The target is the copper homeostasis protein CutC homolog from Secundilactobacillus. Its binding site spans several strands and their neighboring loops, mixing nonpolar patches with charged side chains.

Target sequence: MKFIEPLVNNYRQLTKAINDQTTRVTVAADGTTPSKGTIAEATLYAHEHELSLAILIRPRMGDASYSDPELKIMEADILAAQQLGADAIIVAALTPDHQLDTEAMANLIAAAGGMSITFGTAVDDLADSNQADALKWLADNGVERVLTHLTGKANTARLSRLNNIAQAANLQLVVLSDDDAQSSQLNEQLNLSYFLQEK

Starting design, a 76-residue minibinder: SMKKERLEELFEILDKIVKYLIKNGIKNVELGKRLRKLMLKITNATNRIEKVTDEDMEEIEREFKEVVELFEKVRQ

Folding the sequences together gives this model.
């Protein structure tokens, strides 16, 4: 069984991306946090259509090793998303040496309040030996999903390993996919069921 | 299979509960977490239906009852 969550980058894309099978939608701004106006209108639209709305919390492109001001931006954006009624966030923070930044994540999780939390594609940058401890920490601290982009052929073994670790931690593994063909291929070949699919 | 049909039925009921909470602006952290967790458990069971035991079904039914009971309290 295959579950598709649309990833859209503005309000107009949101209104064109949903269908009768859609249950959750994620809004970003081309890899970064959308504006408060976008969050507000997207949340109203999603809720009117009985959809859950997730918001990407990411202050810039590039690595997930953030400075103190960047972490403060993320905290403020999480609080704004909560106040505007969003249901979920995607967020991630790593240390400069590619480990889970538990101090940063604890603060970001606290800012999320009751929103559902997905750890973003920075999970792909963790050393393989660190993944199990990191995912256990995330699950123990209220994170429900992890998002991966390990979709290339060279990453099949890494993706399968990450999936096994996520299952052991009772985390939902979500795969960032380019289109329905890639989602269908990964579903059929690797028995992966959850996709955040670019629209 | 009878197990698969029951799991699909439970999922549909839980999905209706989620939609009700969204439509009515009800934000309950505990209920939301239990709903998402149980729906994930049901989906994983459905995808591996040949490995689902009677004990697995009993646990899912018990969790379903608890979630419905919490939902009824929340919407009062």
């Amino acid at each position: 069984m295959k579950f598709i969550e649309p990833l859209v980058n503005n309000y107009r894309q949101l209104t064109k991306a949903i269908n009768d099978q859609t249950t959750r939608v994620t809004v970003a701004a081309d890899g970064t946090t959308p504006s408060k106006g976008t969050i507000a209108e997207a949340t109203l639209y999603a809720h009117e259509h009985e959809l859950s709305l997730a918001i990407l919390i990411r202050p810039r492109m590039g690595d997930a090793s953030y400075s103190d001001p960047e972490l403060k931006i993320m905290e403020a954006d999480i609080l704004a998303a909560q106040q505007l009624g969003a249901d979920a966030i995607i967020v991630a923070a790593l240390t400069p040496d590619h480990q889970l930044d538990t101090e940063a994540m604890a603060n970001l999780i606290a800012a999320a309040g009751g929103m559902s939390i997905t750890f973003g594609t920075a999970v792909d940058d963790l050393a393989d030996s660190n993944q199990a401890d990191a995912l256990k920490w995330l699950a123990d601290n209220g994170v429900e999903r992890v998002l991966t982009h390990l979709t290339g052929k060279a990453n099949t073994a890494r993706l399968s390993r990450l999936n096994n670790i996520a299952q052991a931690a009772n985390l939902q593994l979500v795969v960032l996919s380019d289109d329905d063909a890639q989602s269908s291929q990964l579903n059929e070949q690797l028995n992966l069921s959850y996709f955040l699919q670019e629209k | 299979s009878m197990k698969k049909e029951r799991l699909e039925e439970l999922f549909e009921i839980l999905d209706k509960i989620v939609k009700y909470l969204i439509k009515n602006g009800i934000k309950n952290v505990e209920l939301g977490k239990r709903l998402r967790k149980l729906m994930l458990k049901i989906t994983n069971a459905t995808n591996r239906i040949e490995k689902v035991t009677d004990e697995d079904m009993e646990e899912i039914e018990r969790e379903f009852k608890e979630v419905v009971e919490l939902f009824e309290k929340v919407r009062q």

In the starting complex, the binder's first helix lays F11 against target F3 and gathers K19, I22 and K23 around target E50. Loop residue K27 reaches target G85 and D87, and the second helix runs past target G114, E144, Q172, Y194 and S193. All structures and outcomes here come from computational predictions assessed at the interface, not from measurement.

## Mutant 1: T43V

T43V, in the second helix, scores far below the starting design. The threonine rests against target Y194, whereas the valine mutant cannot be placed reliably on the target. Valine replaces a hydroxyl with a methyl at nearly constant size, so the hydroxyl may matter in this sequence context. The edit is set aside.

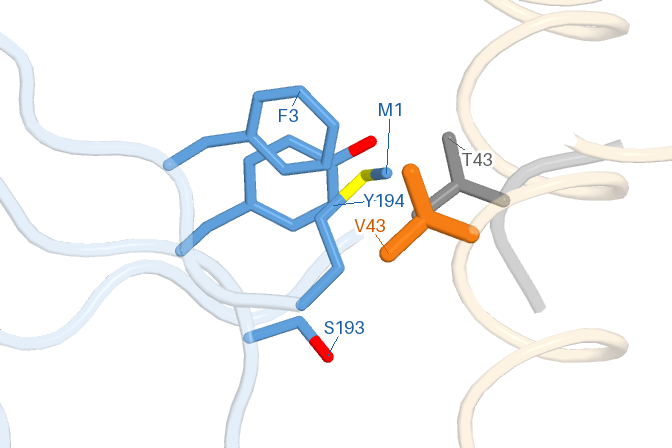
T43V beside target M1, F3, S193 and Y194, with the old side chain in gray, the new one in orange and target residues in blue. Throughout, dashed lines are the polar contacts of just the one model drawn; only those that persist from model to model count as bonds in the text.

## Mutant 2: V18E

V18E, in the first helix, is predicted to improve binding greatly over the starting design. Neither valine nor glutamate makes a steady target contact in this comparison, and binder R36 loses its packing against target S116 and E144, so the contacts do not explain the gain. One possibility is that the new carboxylate complements the positive charge of target R24, which lies close to the likewise positive binder R36. This mutant becomes the best design so far, and E18 is carried forward.

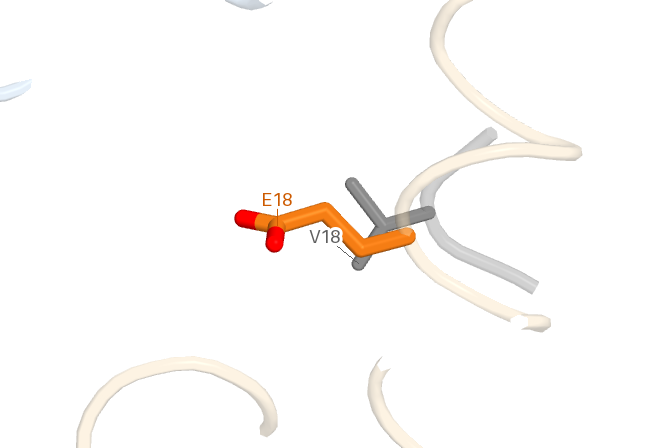
V18E on the binder, with no target residue close enough to be drawn.

## Mutant 3: T46I

With T46I in the second helix, the prediction is essentially level with the best design so far. Both side chains lie against target M1, and binder T43 gains a contact with target F3. Either branched residue seems adequate beside the methionine, with no evident reward for extra hydrophobicity. T46 stays.

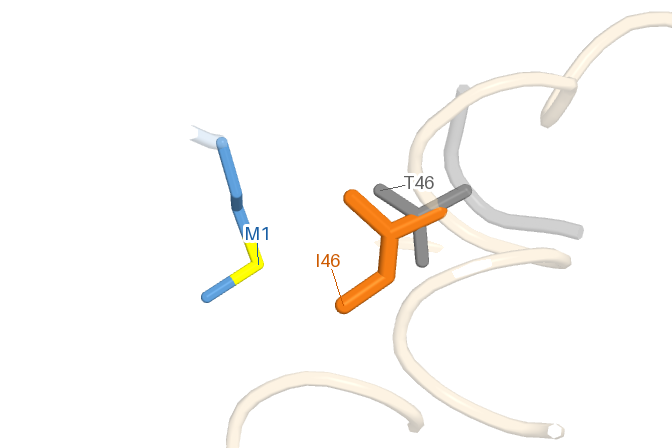
T46I next to target M1.

## Mutant 4: R36L

The second-helix edit R36L is computed to be highly unfavorable. Arginine forms a salt bridge with target E144, despite sitting near target R24. Leucine would relieve that like-charge encounter but cannot form the ion pair, and no dependable binding arrangement emerges. The bridge appears to outweigh the repulsion, and R36 is retained.

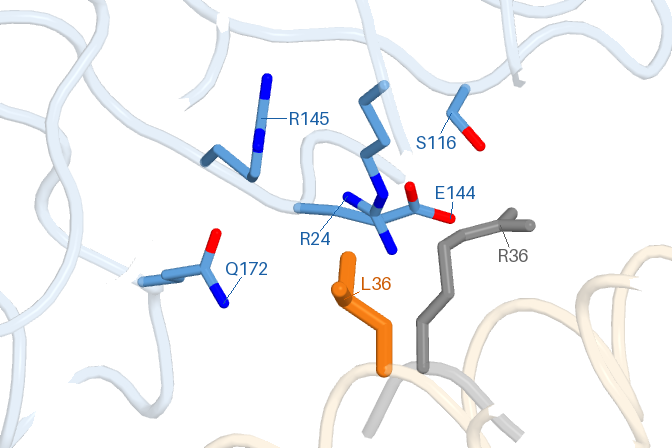
R36L among target R24, S116, E144, R145 and Q172.

## Mutant 5: T43M

T43M comes out far behind the best design so far in the prediction. With E18 present, binder T43 both touches target Y194 and hydrogen-bonds to it, while methionine leaves the binder's placement uncertain. Its longer, flexible chain may not fit a space suited to a compact residue. The edit is dropped.

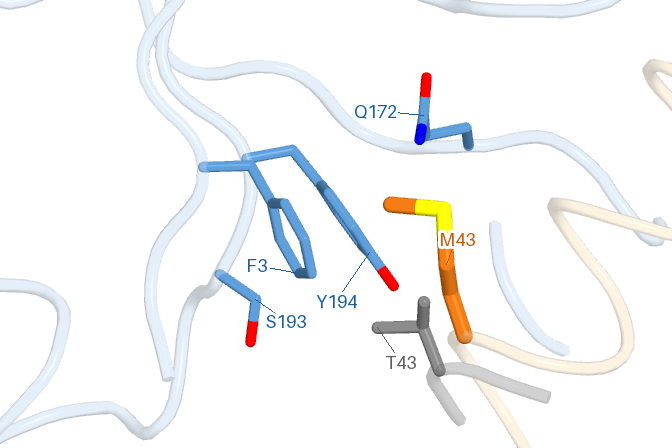
T43M with target F3, Q172, S193 and Y194.

## Mutant 6: L40E

L40E, midway along the second helix, is expected to give a much weaker binder. Leucine nestles against target Q172 and Y194, and the glutamate mutant has no well-defined docking position. A likely cause is the cost of stripping water from a carboxylate where a nonpolar side chain had covered the tyrosine. L40 is kept.

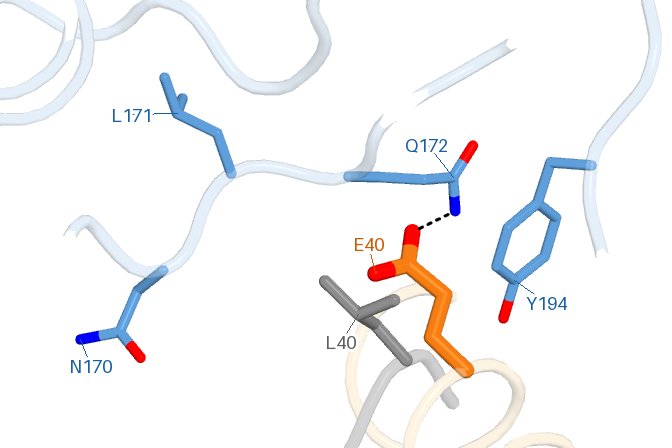
L40E near target N170, L171, Q172 and Y194.

## Mutant 7: T43V with E18

T43V, now made alongside E18, scores above the best design so far. Valine gives up the hydrogen bond to target Y194 but still contacts that residue, and it also meets target M1 and F3. A compact hydrophobic side chain plausibly suits this cluster of methionine and aromatic rings.

The same edit is computed to be very unfavorable in mutant 1, and the two sequences differ only at position 18. Perhaps E18 secures the docking enough to make the hydroxyl dispensable. V18E/T43V becomes the best design so far and is carried forward.

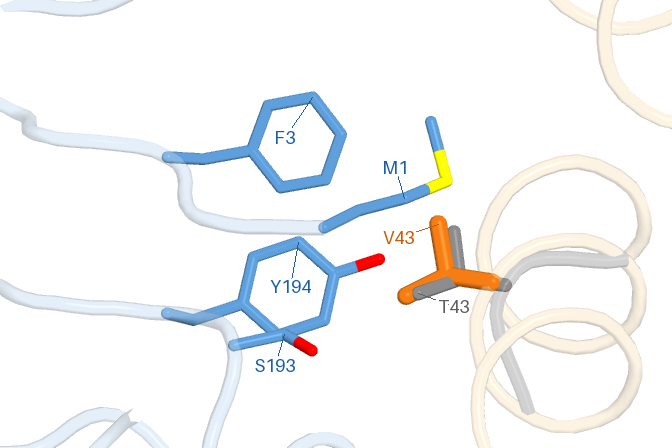
T43V amid target M1, F3, S193 and Y194.

## Mutant 8: K27D

K27D, in the loop between the first two helices, is predicted to impair binding severely. Lysine donates a hydrogen bond to the backbone of target G85 and pairs with target D87. With aspartate, the modelled complex becomes unreliable, probably because the edit removes both interactions and brings one carboxylate toward another. The lysine stays.

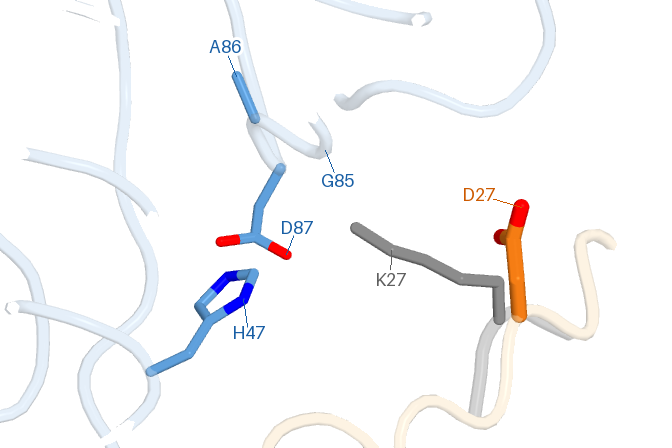
K27D facing target H47, G85, A86 and D87.

## Mutant 9: K27Y

K27Y scores far below the best design so far. Tyrosine preserves a hydrogen bond to the target G85 backbone, but the salt bridge to target D87 disappears. Elsewhere, binder N47 loses its backbone hydrogen bond to target N191. A hydrogen bond alone seems unable to replace the charge, and the bulky ring may shift the binder. The edit is not adopted.

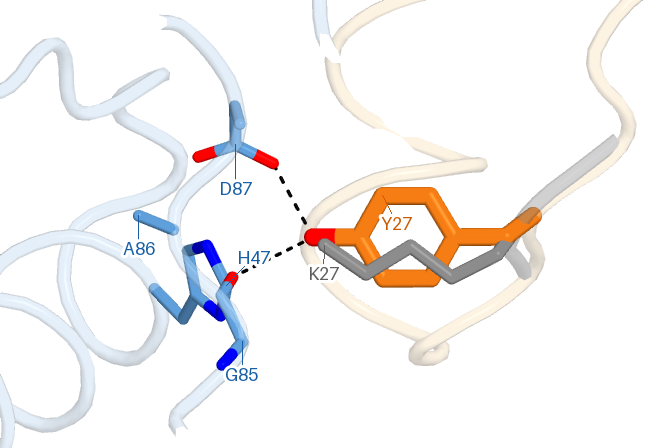
K27Y beside target H47, G85, A86 and D87.

## Mutant 10: K27Q

The K27Q mutant is expected to be a weaker binder than the best design so far. Glutamine only grazes target G85, making neither the hydrogen bond nor the salt bridge to target D87. The penalty is smaller than for aspartate or tyrosine, perhaps because a neutral, flexible chain adds neither repulsion nor a rigid ring. All three replacements point to the value of a positive charge here, and K27 remains.

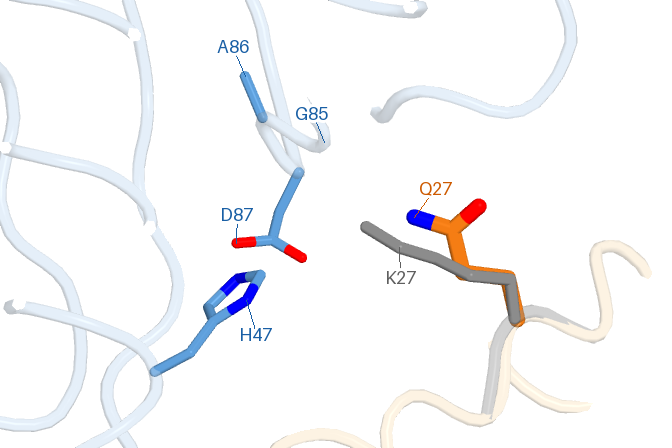
K27Q near target H47, G85, A86 and D87.

## Mutant 11: R36Y

In the prediction, R36Y comes out far behind the best design so far. The arginine's salt bridge to target E144 is removed, and the mutant finds no convincing position on the target. Tyrosine offers size and a polar tip yet shares leucine's fate, which suggests that charge is what counts. R36 is again retained.

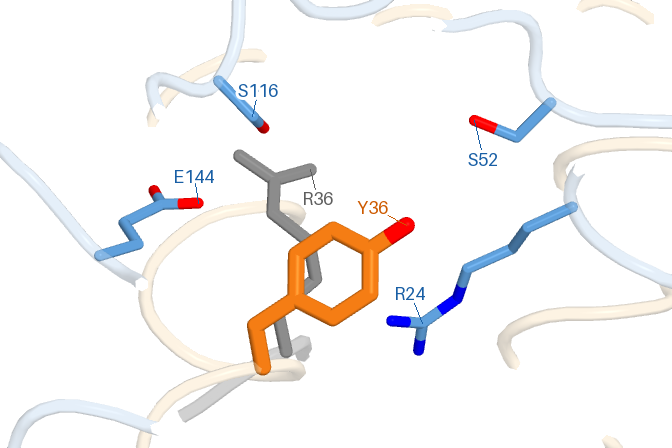
R36Y with target R24, S52, S116 and E144.

## Mutant 12: L40K

L40K is computed to be strongly unfavorable. Where leucine sits against target Q172 and Y194, lysine yields no trustworthy model of the complex. Since both charge signs fare badly, the position probably needs a nonpolar surface, and leucine is left in place.

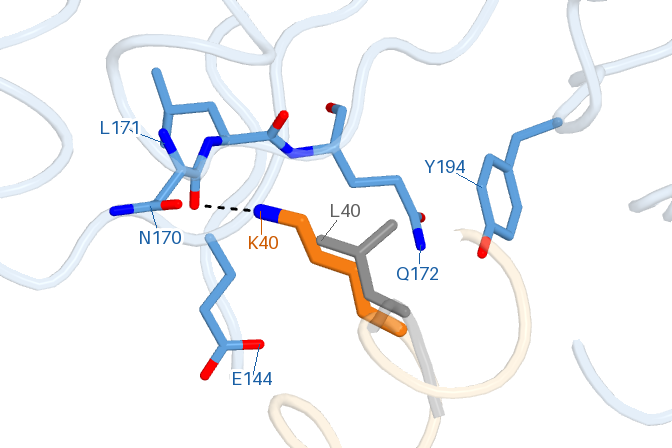
L40K among target E144, N170, L171, Q172 and Y194.

## Mutant 13: V43W

A much weaker binder is expected from V43W. Valine fits against target M1, F3 and Y194, but with tryptophan the binding geometry is unresolved. Taken with the methionine result, this suggests a tight size limit that hydrophobicity cannot overcome. V43 stays.

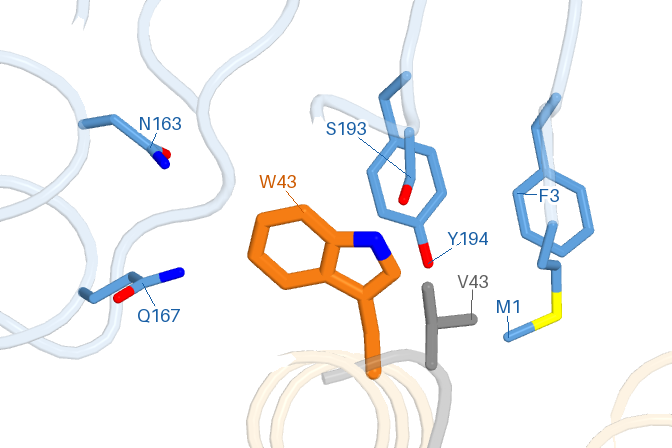
V43W with target M1, F3, N163, Q167, S193 and Y194.

## Mutant 14: N47D

N47D, at the end of the second helix, is predicted to impair binding sharply. Asparagine hydrogen-bonds to target S193 and the backbone of target M1, and engages target N191 through packing and a backbone hydrogen bond. Aspartate keeps only the S193 bond, and binder F11 also loses contact with target M1. The two side chains are similar in shape, so the loss probably reflects trading an amide donor for a charged acceptor. N47 is kept.

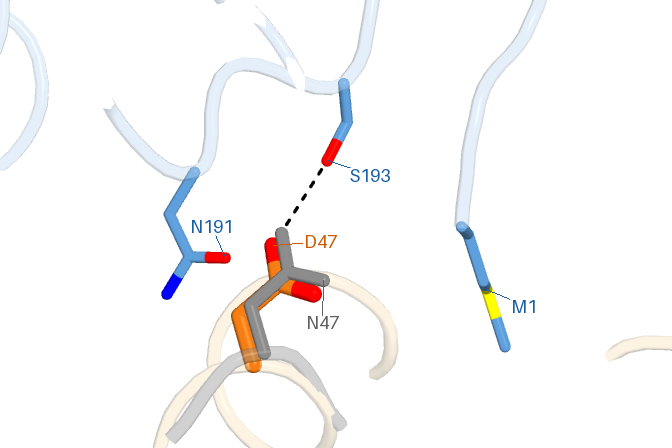
N47D beside target M1, N191 and S193.

## Mutant 15: K33R

K33R, in the second helix, scores about the same as the best design so far. Lysine only brushes target G142 and E144, whereas arginine forms a salt bridge with E144. That glutamate already pairs with binder R36, so a second partner may add little. The edit is not carried forward.

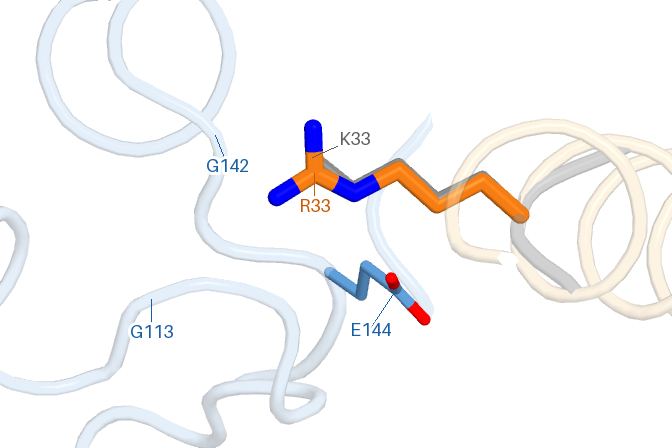
K33R near target G113, G142 and E144.

## The resulting design

The best design overall is V18E/T43V, which scores far above the starting design and has a confidently predicted interface.

Final sequence: SMKKERLEELFEILDKIEKYLIKNGIKNVELGKRLRKLMLKIVNATNRIEKVTDEDMEEIEREFKEVVELFEKVRQ

In this model, binder E18 forms a salt bridge with target R24. The contact is not steady in mutant 2, but it supports an electrostatic reading of that gain. Binder R48 also hydrogen-bonds to target Q167.

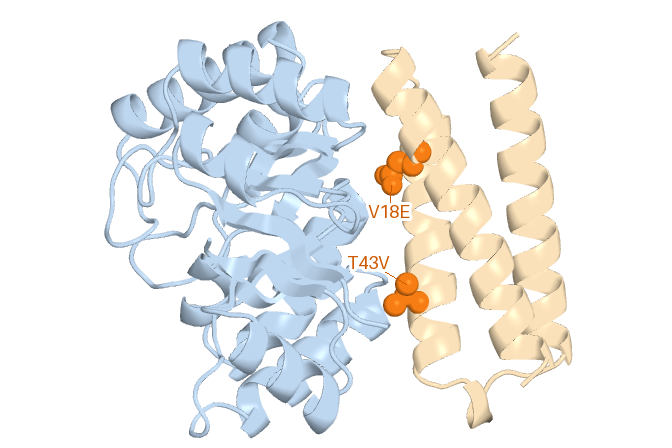
The whole final complex, with the target in pale blue, the binder in pale orange and the side chains changed by V18E/T43V as orange spheres.

## What this target wants from a binder

The predictions favor complementary charges: glutamate at binder position 18 for target R24, lysine at 27 for target D87 and the G85 backbone, and arginine at 36 for target E144. Around target Y194 they favor nonpolar residues of modest size, with leucine at 40 and, provided E18 is present, valine at 43. Asparagine at 47 supplies hydrogen bonds to target M1, N191 and S193. Binder F11, K19, I22, K23 and V29 also line the modelled interface, although no edit tests them.

The predictions disfavor losing the positive charge at 27 or 36, placing either charge at 40, putting a long or bulky residue at 43, and exchanging the amide at 47 for an acid. Extra hydrophobicity at 46 or another salt bridge from 33 brings no clear computed benefit.